The target is the Xcc1710-like domain-containing protein from Gammaproteobacteria.

Target sequence: MNFSLADSADGFNIQAFEPGEIRINERIFTRNLILTPEKLLEDWPAEDVASLQDTHFEAILELAPDILLLGTGERQIFPSAACYANLMSRRIGIEIMDTAAACRTYNILAAEDRRVAAALLLR

Starting nanobody, numbered sequentially along the chain: QVQLQESGGGLVQPGGSLRLSCAASGFTISGYTMSWVRQAPEKGLEWVSTIRGHRGLTYYKDSVKGRFTVSRDNAKNTLYLQMNSLKPEDAAQYYCARTRGWAPPSDTSGIRLRGQGTQVTVSS

Structure prediction before any mutation:
Amino acid sequence: MNFSLADSADGFNIQAFEPGEIRINERIFTRNLILTPEKLLEDWPAEDVASLQDTHFEAILELAPDILLLGTGERQIFPSAACYANLMSRRIGIEIMDTAAACRTYNILAAEDRRVAAALLLR
Amino acid sequence: QVQLQESGGGLVQPGGSLRLSCAASGFTISGYTMSWVRQAPEKGLEWVSTIRGHRGLTYYKDSVKGRFTVSRDNAKNTLYLQMNSLKPEDAAQYYCARTRGWAPPSDTSGIRLRGQGTQVTVSS
């Protein structure tokens, strides 16, 4: 997996979000992505909640956050628990919410220096 | 508001034991990366141990592995360092710290909050 590294002392910060578009550190992204303050994966192949599989979370296992925020698009949709069971076995907490809420929560937890990752479906 | 207060330091003989406590207020320690660091006279801060995440993953400086145990009591919001087999080189002011979650455990530049410390003295 190829992550882009943050090149600012404050790391990756979500500056704006609307369905289908997210601005992070002055760049616009239109594809689903994963980020932490240090790393960004813009080639996250997840399409929607219904198609999520455990293989979509391999990047999260590698990052080993304390908490994952899963943004499920315009509304909260709970995926099958089977797709994230390996996260729980690795002591990774998961919080599932609509993507706008995930963006706000990510900024709060990152600013509190928590070991947070966000996996975001933009639509 | 948010603060950390260390206690439990004192004078012990070489080979002795001490248990340090760190009471946290204003935040819940189980959601953060918490570390013990120490400072001996005329030396910089030295990382000792870290406990991280809700399941309490632990990390130790090599020279204290097997002798020191970091733990916490989430119900009391308190961090502990059990120090056994103390050596003269362990004498220092010990600080409890909250550190950046993505900083490497040994990186003392990641400290965001610490208390005033508690003194550990080891003398024969």

All the structures and binding outcomes here are predicted by a model, not measured.

## Design 1: Asn112

The first mutation puts asparagine in place of Arg112 in the nanobody's CDR3, where the arginine rests against the target's Asp113 and forms a salt bridge with it.

Predicted binding is far weaker, and the starting nanobody remains the parent sequence. The model cannot place the variant with confidence. Asparagine is short and neutral, so losing the charge pair is a likely cause.

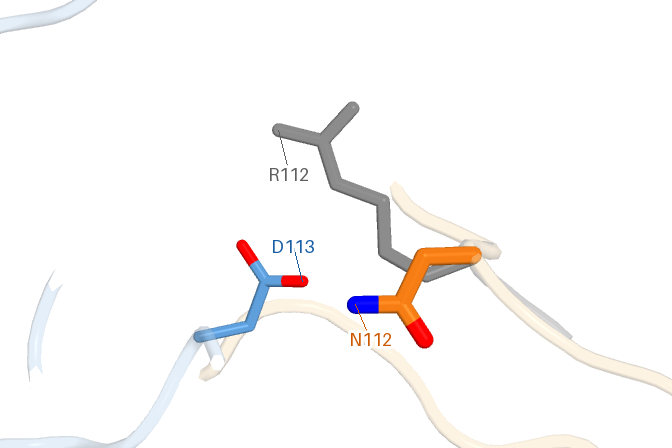
Asparagine (orange) in place of Arg112 (gray), overlaid on the parent pose, with the target's Asp113 in blue. Here and below, any dashes link polar atoms that lie close in one sampled model; the text goes by what most predictions agree on, which may be fewer bonds.

## Design 2: Tyr102

Next comes tyrosine in place of Trp102. This CDR3 tryptophan nestles among the target's Thr36, Pro37, Glu38, Leu63, Pro65, Arg115 and Val116, and hydrogen bonds to the Val116 backbone.

The design ranks far worse than the parent sequence and is dropped. No reliable pose emerges. Tyrosine is still aromatic, but its hydroxyl may point into a fairly nonpolar site without room or a suitable partner.

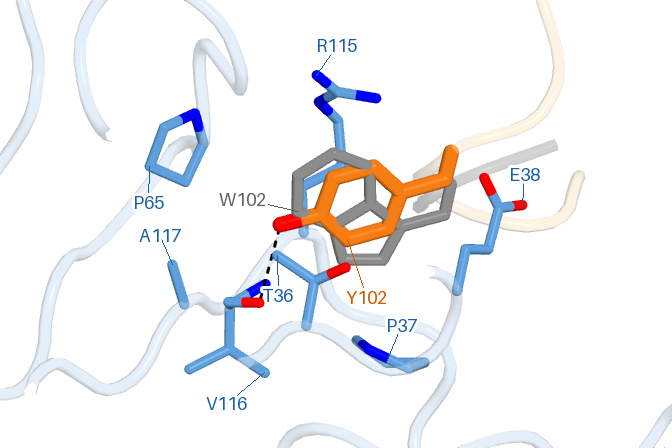
Tyrosine in place of Trp102, among target residues including Pro37, Pro65, Val116 and Ala117.

## Design 3: His101

This design has histidine in place of Gly101, a CDR3 residue whose backbone hydrogen bonds to the target's Asp113 backbone and to Arg115.

Predicted affinity falls sharply, so glycine stays. The binding geometry becomes uncertain. Backbone hydrogen bonds draw two chains close together, which probably leaves little space for a ring.

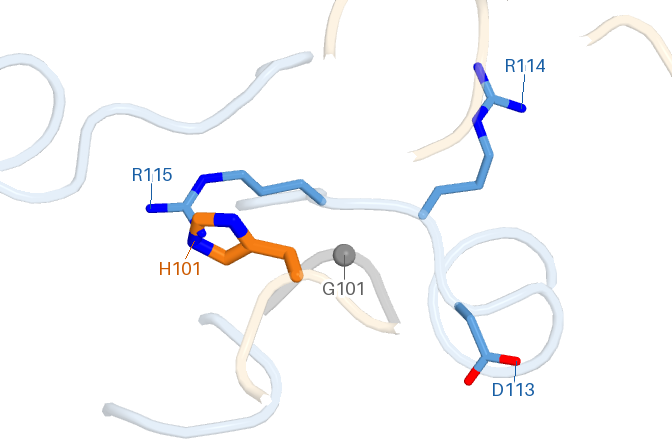
Histidine in place of Gly101, overlaid on the parent pose beside the target's Asp113, Arg114 and Arg115.

## Design 4: Glu52

In CDR2, the mutation is glutamate in place of Arg52. The arginine makes a salt bridge with the target's Asp66, but also presses against the target's Arg115, another positive charge.

Predicted binding is stronger, and this design becomes the parent sequence. Glu52 gives up the salt bridge and has a like-charged neighbor of its own in Asp66. However, the nanobody's His54 gains packing and a backbone hydrogen bond with Asp66, and its Arg55 now touches the target's Ala64. Removing a long, positive side chain from beside Arg115 may let the rest of the loop settle in.

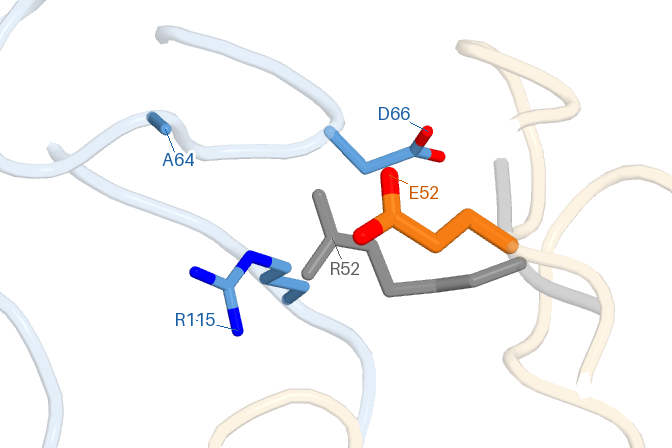
Glutamate in place of Arg52, with the target's Ala64, Asp66 and Arg115.

## Design 5: Gly102

With Glu52 carried forward, this design has glycine in place of Trp102, removing the ring that lies among the target's Pro37, Leu63, Pro65 and Val116.

The predicted effect is strongly negative, and tryptophan is retained. The model finds no convincing complex, presumably because glycine offers nothing to replace such broad packing.

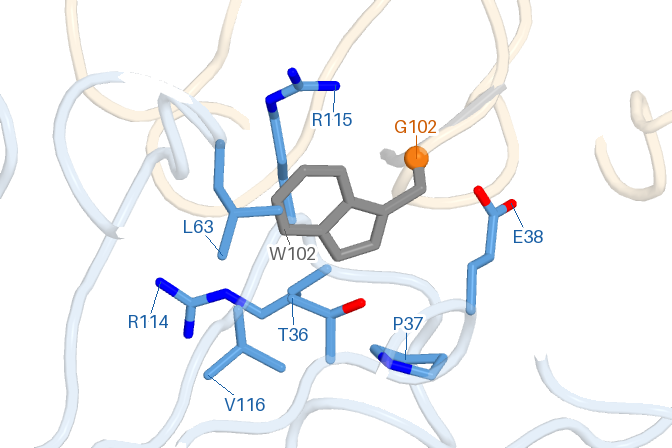
Glycine in place of Trp102, overlaid on the parent pose near the target's Pro37, Leu63 and Val116.

## Design 6: Phe102

Here the mutation is phenylalanine in place of Trp102, whose double ring reaches the target's Leu63 and donates a hydrogen bond to the Val116 backbone.

Predicted binding is about unchanged, and the parent sequence keeps tryptophan. Phe102 loses those two interactions but preserves the other packing. Elsewhere, the nanobody's Glu52 and Arg98 gain salt bridges to the target's Arg115 and Asp113, respectively, while its Tyr32 loses a hydrogen bond to the target's Glu112. A nonpolar ring seems adequate here, perhaps helped by the new charge pairs.

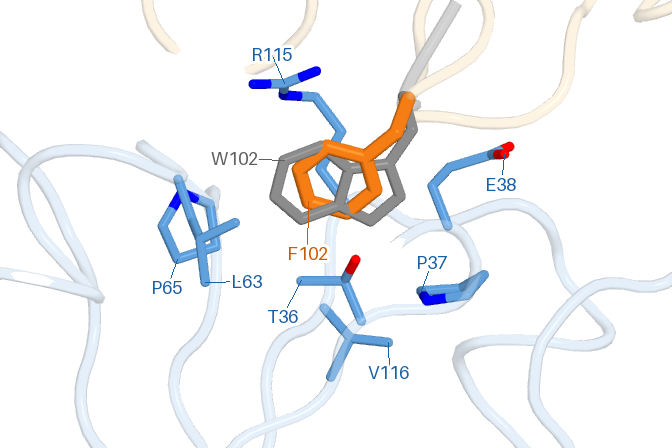
Phenylalanine in place of Trp102, with target residues including Pro37, Leu63, Pro65 and Val116.

## Design 7: Arg53

Back in CDR2, this design puts arginine in place of Gly53, which only grazes the target's Asp66.

It is far inferior by the score and is set aside, with no dependable pose to inspect. Although arginine could in principle pair with aspartate, the loop may need glycine's small size or its unusual backbone freedom.

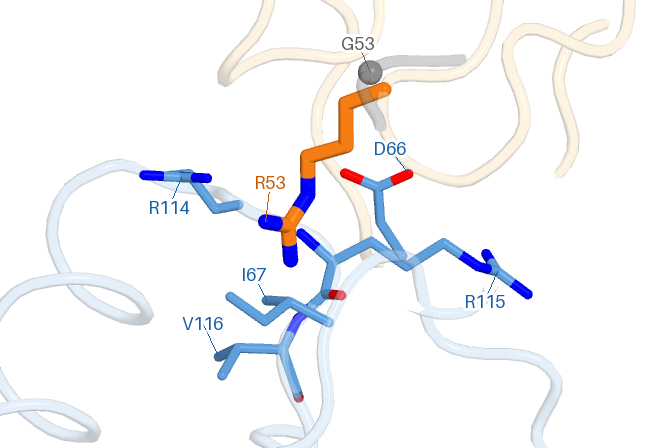
Arginine in place of Gly53, overlaid on the parent pose near the target's Asp66, Arg114 and Arg115.

## Design 8: Tyr54

One residue along comes tyrosine in place of His54. The histidine contacts the target's Asp66 and Gly93, makes a backbone hydrogen bond to Asp66, and hydrogen bonds to the backbones of Arg91 and Gly93.

Predicted affinity falls, so histidine remains. Tyr54 keeps only the Asp66 interactions, and the neighboring Arg55 loses its contact with the target's Ala64 and its backbone bond to Asp66. Histidine's compact ring probably positions its polar atoms better for this stretch of backbone.

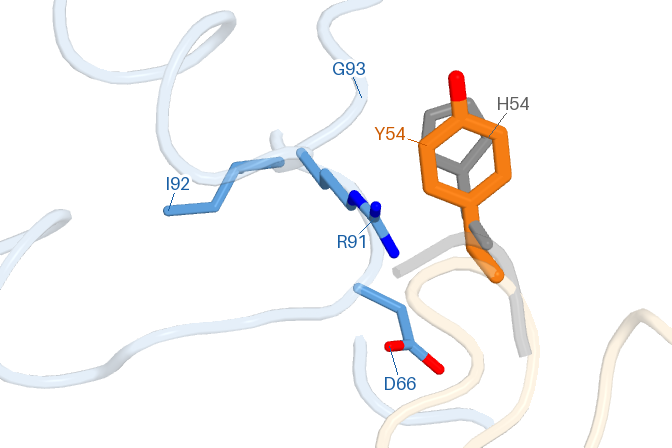
Tyrosine in place of His54, with the target's Asp66, Arg91, Ile92 and Gly93.

## Design 9: Lys101

This mutation is lysine in place of Gly101, where the CDR3 backbone bonds to the target's Asp113 and Arg115.

The design ranks far below the parent sequence and goes no further. Its placement on the target is unresolved. A flexible chain fares as poorly as histidine's ring, suggesting that bulk itself is the problem.

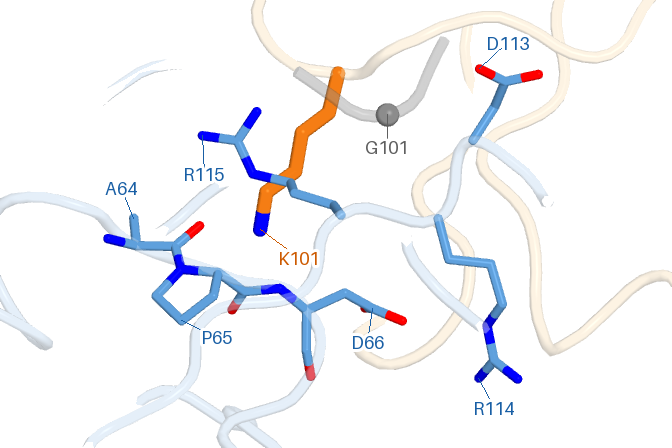
Lysine in place of Gly101, overlaid on the parent pose near the target's Asp66, Asp113 and Arg115.

## Design 10: His55

Next is histidine in place of Arg55. This CDR2 arginine lies against the target's Ala64, Arg91 and Ile92, makes backbone hydrogen bonds to Asp66 and Arg91, and sits near the like-charged Arg115.

Predicted binding is much weaker, leaving the parent sequence as it is. The model settles on no trustworthy arrangement. Histidine probably lacks the reach to reproduce arginine's packing, a cost that would outweigh any relief from repulsion.

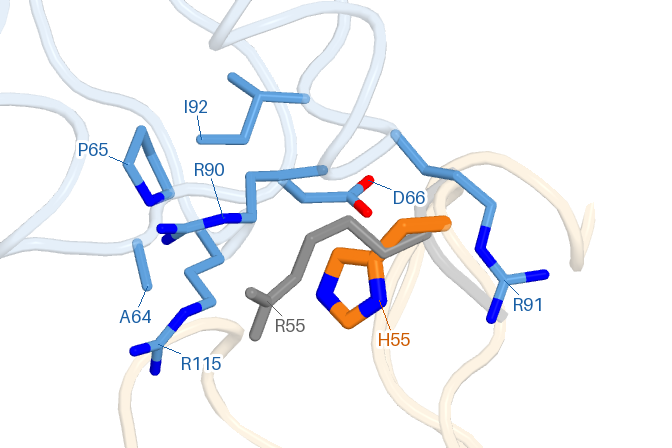
Histidine in place of Arg55, overlaid on the parent pose near the target's Ala64, Asp66, Arg91 and Ile92.

## Design 11: Tyr57

This design has tyrosine in place of Leu57, a CDR2 residue in only glancing contact with the target's Arg91.

Predicted affinity rises, and Tyr57 joins Glu52 in the parent sequence. The tyrosine lies against Arg91 and hydrogen bonds to the backbone of the target's Arg90. The gain plausibly comes from combining a flat ring, a good surface for an arginine to rest on, with a polar tip that leucine lacks.

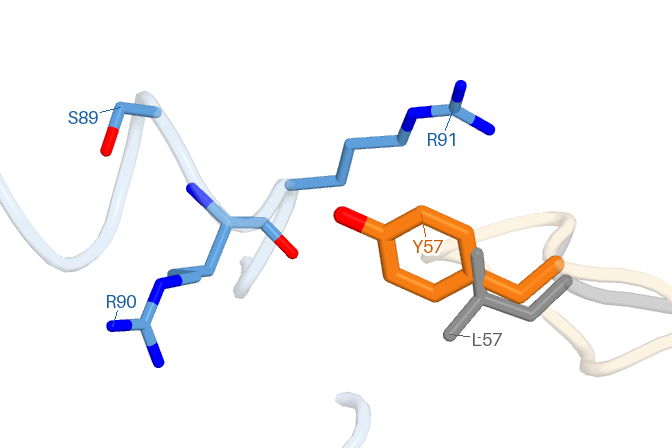
Tyrosine in place of Leu57, with the target's Ser89, Arg90 and Arg91.

## Design 12: Tyr112

In CDR3, the mutation is tyrosine in place of Arg112, the salt bridge partner of the target's Asp113.

The predicted effect is large and negative, so arginine stays. No clear binding mode appears. Tyrosine cannot supply the positive charge, and its rigid ring may also be hard to accommodate.

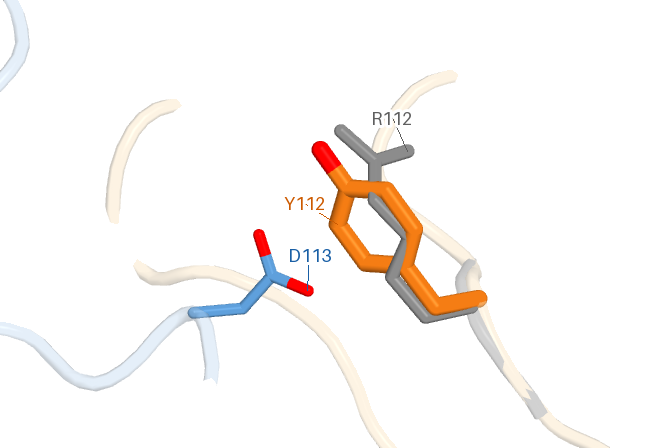
Tyrosine in place of Arg112, overlaid on the parent pose beside the target's Asp113.

## Design 13: Phe102 alongside Tyr57

Phenylalanine in place of Trp102 returns, now in a parent sequence carrying Tyr57. Here the tryptophan touches the target's Thr36, Pro37, Leu63, Pro65, Arg115 and Val116, and bonds to the Val116 backbone.

This design ranks worse and is not kept. Phe102 again misses Leu63 and the hydrogen bond, and Glu52 again pairs with the target's Arg115. The nanobody's His54 loses its bond to the target's Arg91, while its Arg55 trades packing with Ile92 for a bond to the Arg90 backbone. The Arg98 salt bridge of design 6 is not gained, so compensation may be less complete in this background.

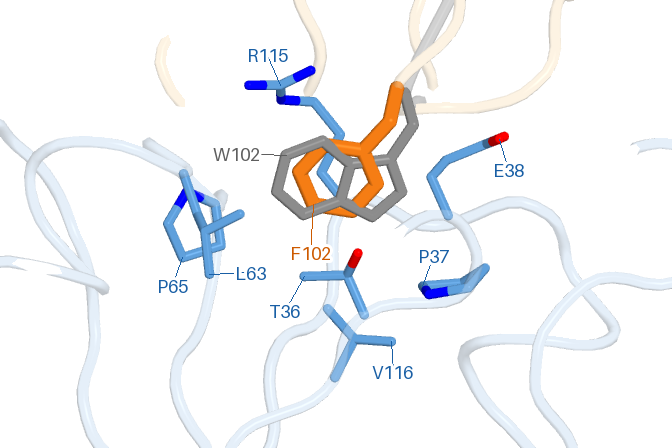
Phenylalanine in place of Trp102, with target residues including Leu63, Pro65, Arg115 and Val116.

## Design 14: Gly112

This design puts glycine in place of Arg112, removing the side chain that pairs with the target's Asp113.

Predicted binding is weaker, and the parent sequence stands. Gly112 makes no lasting contact. The nanobody also loses the Tyr57 hydrogen bond to the target's Arg90 and a salt bridge from its Arg100 to the target's Glu38. Lost charge is again a likely cause, though the contacts do not explain why glycine costs less than asparagine or tyrosine.

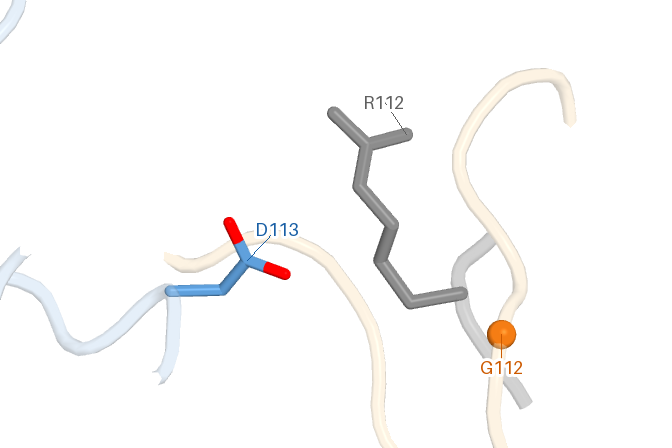
Glycine in place of Arg112, with the target's Asp113.

## Design 15: Ile99

Here the mutation is isoleucine in place of Thr99, a CDR3 residue that just brushes the target's Asp113.

The design is superior by the score, so the parent sequence now carries Ile99 along with Glu52 and Tyr57. Isoleucine touches Asp113 just as lightly, and the contacts offer no explanation. It might help support the loop's shape, but that is conjecture.

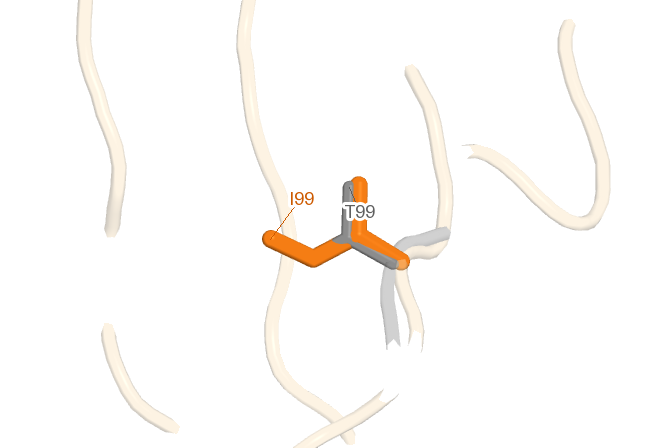
Isoleucine in place of Thr99, with no target residue near enough to show.

## Design 16: Ile58

In CDR2 comes isoleucine in place of Thr58, which has no consistent contact with the target.

The predicted effect is roughly neutral, and threonine is kept. Ile58 does not engage the target either, which probably explains the indifference.

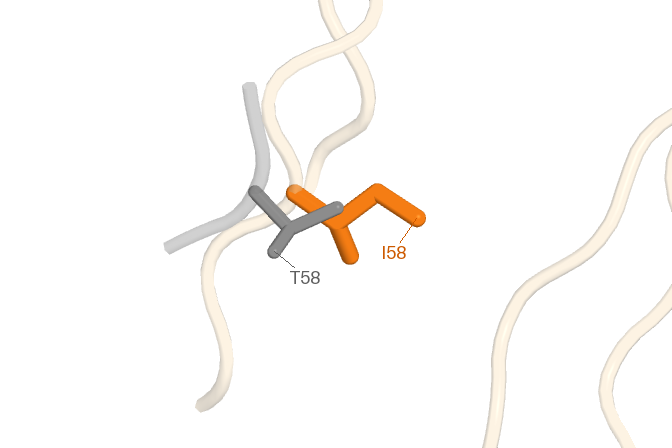
Isoleucine in place of Thr58, with no target residue within drawing range.

## Design 17: Trp56

This design has tryptophan in place of Gly56, a CDR2 residue that skims the target's Arg91.

Predicted affinity falls, and the mutation is discarded. Trp56 does lie against Arg91, but an added contact need not be a net gain. The large residue may strain a loop shape that glycine adopts easily.

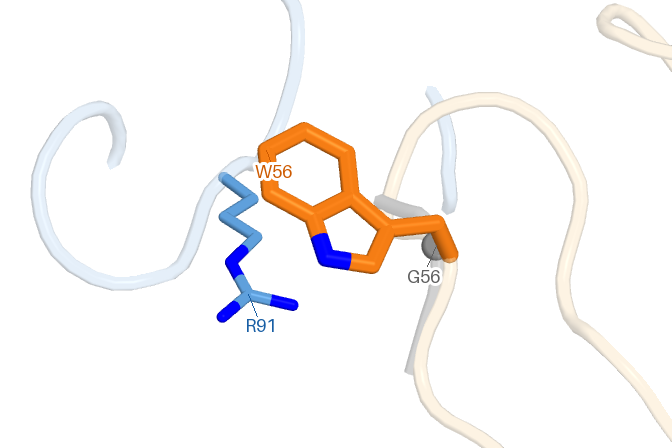
Tryptophan in place of Gly56, with the target's Arg91.

## Design 18: Tyr100

The mutation here is tyrosine in place of Arg100. In the parent sequence, this CDR3 arginine forms a salt bridge with the target's Glu38 and leans on Asp113.

The design ranks far worse, so Arg100 stays. The model gives no assured pose. A neutral ring is probably a poor substitute for a positive side chain beside two acidic residues.

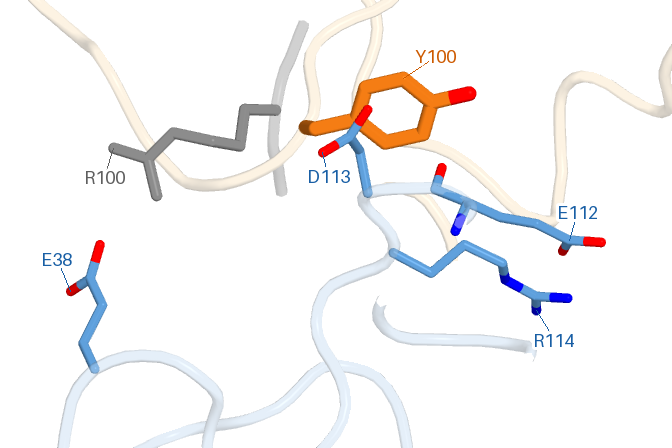
Tyrosine in place of Arg100, overlaid on the parent pose near the target's Glu38, Glu112, Asp113 and Arg114.

## What this target wants

The best sequence overall is design 15, with glutamate in place of Arg52, tyrosine in place of Leu57 and isoleucine in place of Thr99. Its predicted binding is far stronger than the starting nanobody's, and its interface is modelled with confidence.

Final nanobody: QVQLQESGGGLVQPGGSLRLSCAASGFTISGYTMSWVRQAPEKGLEWVSTIEGHRGYTYYKDSVKGRFTVSRDNAKNTLYLQMNSLKPEDAAQYYCARIRGWAPPSDTSGIRLRGQGTQVTVSS

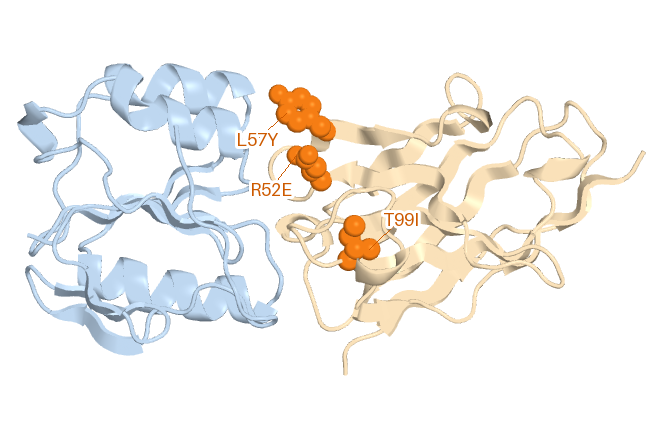
The final complex, with the target in pale blue, the nanobody in pale orange and the Glu52, Tyr57 and Ile99 side chains as orange spheres.

In CDR3, the predictions favor an aromatic anchor supported by positive charges. Trp102 fills the site around the target's Pro37, Leu63, Pro65 and Val116, and phenylalanine matches it in only one of two backgrounds. Gly101 lets the backbone bond directly to the target, while Arg100 and Arg112 pair with the target's Glu38 and Asp113. Isoleucine is preferred to threonine at position 99, for reasons that remain unclear.

In CDR2, they favor a close fit along the target's Asp66 and its stretch from Arg90 to Gly93: a compact, polar histidine at 54, a long arginine at 55 and a hydrogen-bonding tyrosine at 57. Glutamate ranks above arginine at 52, near the target's Arg115. In CDR1, Gly31 and Tyr32 contact the target's Arg114, and Tyr32 also meets Glu112, but neither position is varied here.

The predictions argue against replacing the arginines at 55, 100 and 112, putting tyrosine or glycine at 102, or adding large side chains at glycines 53, 56 and 101. They also favor judging a mutation by the whole interface, since a design can lose a salt bridge and rank better, or gain a contact and rank worse.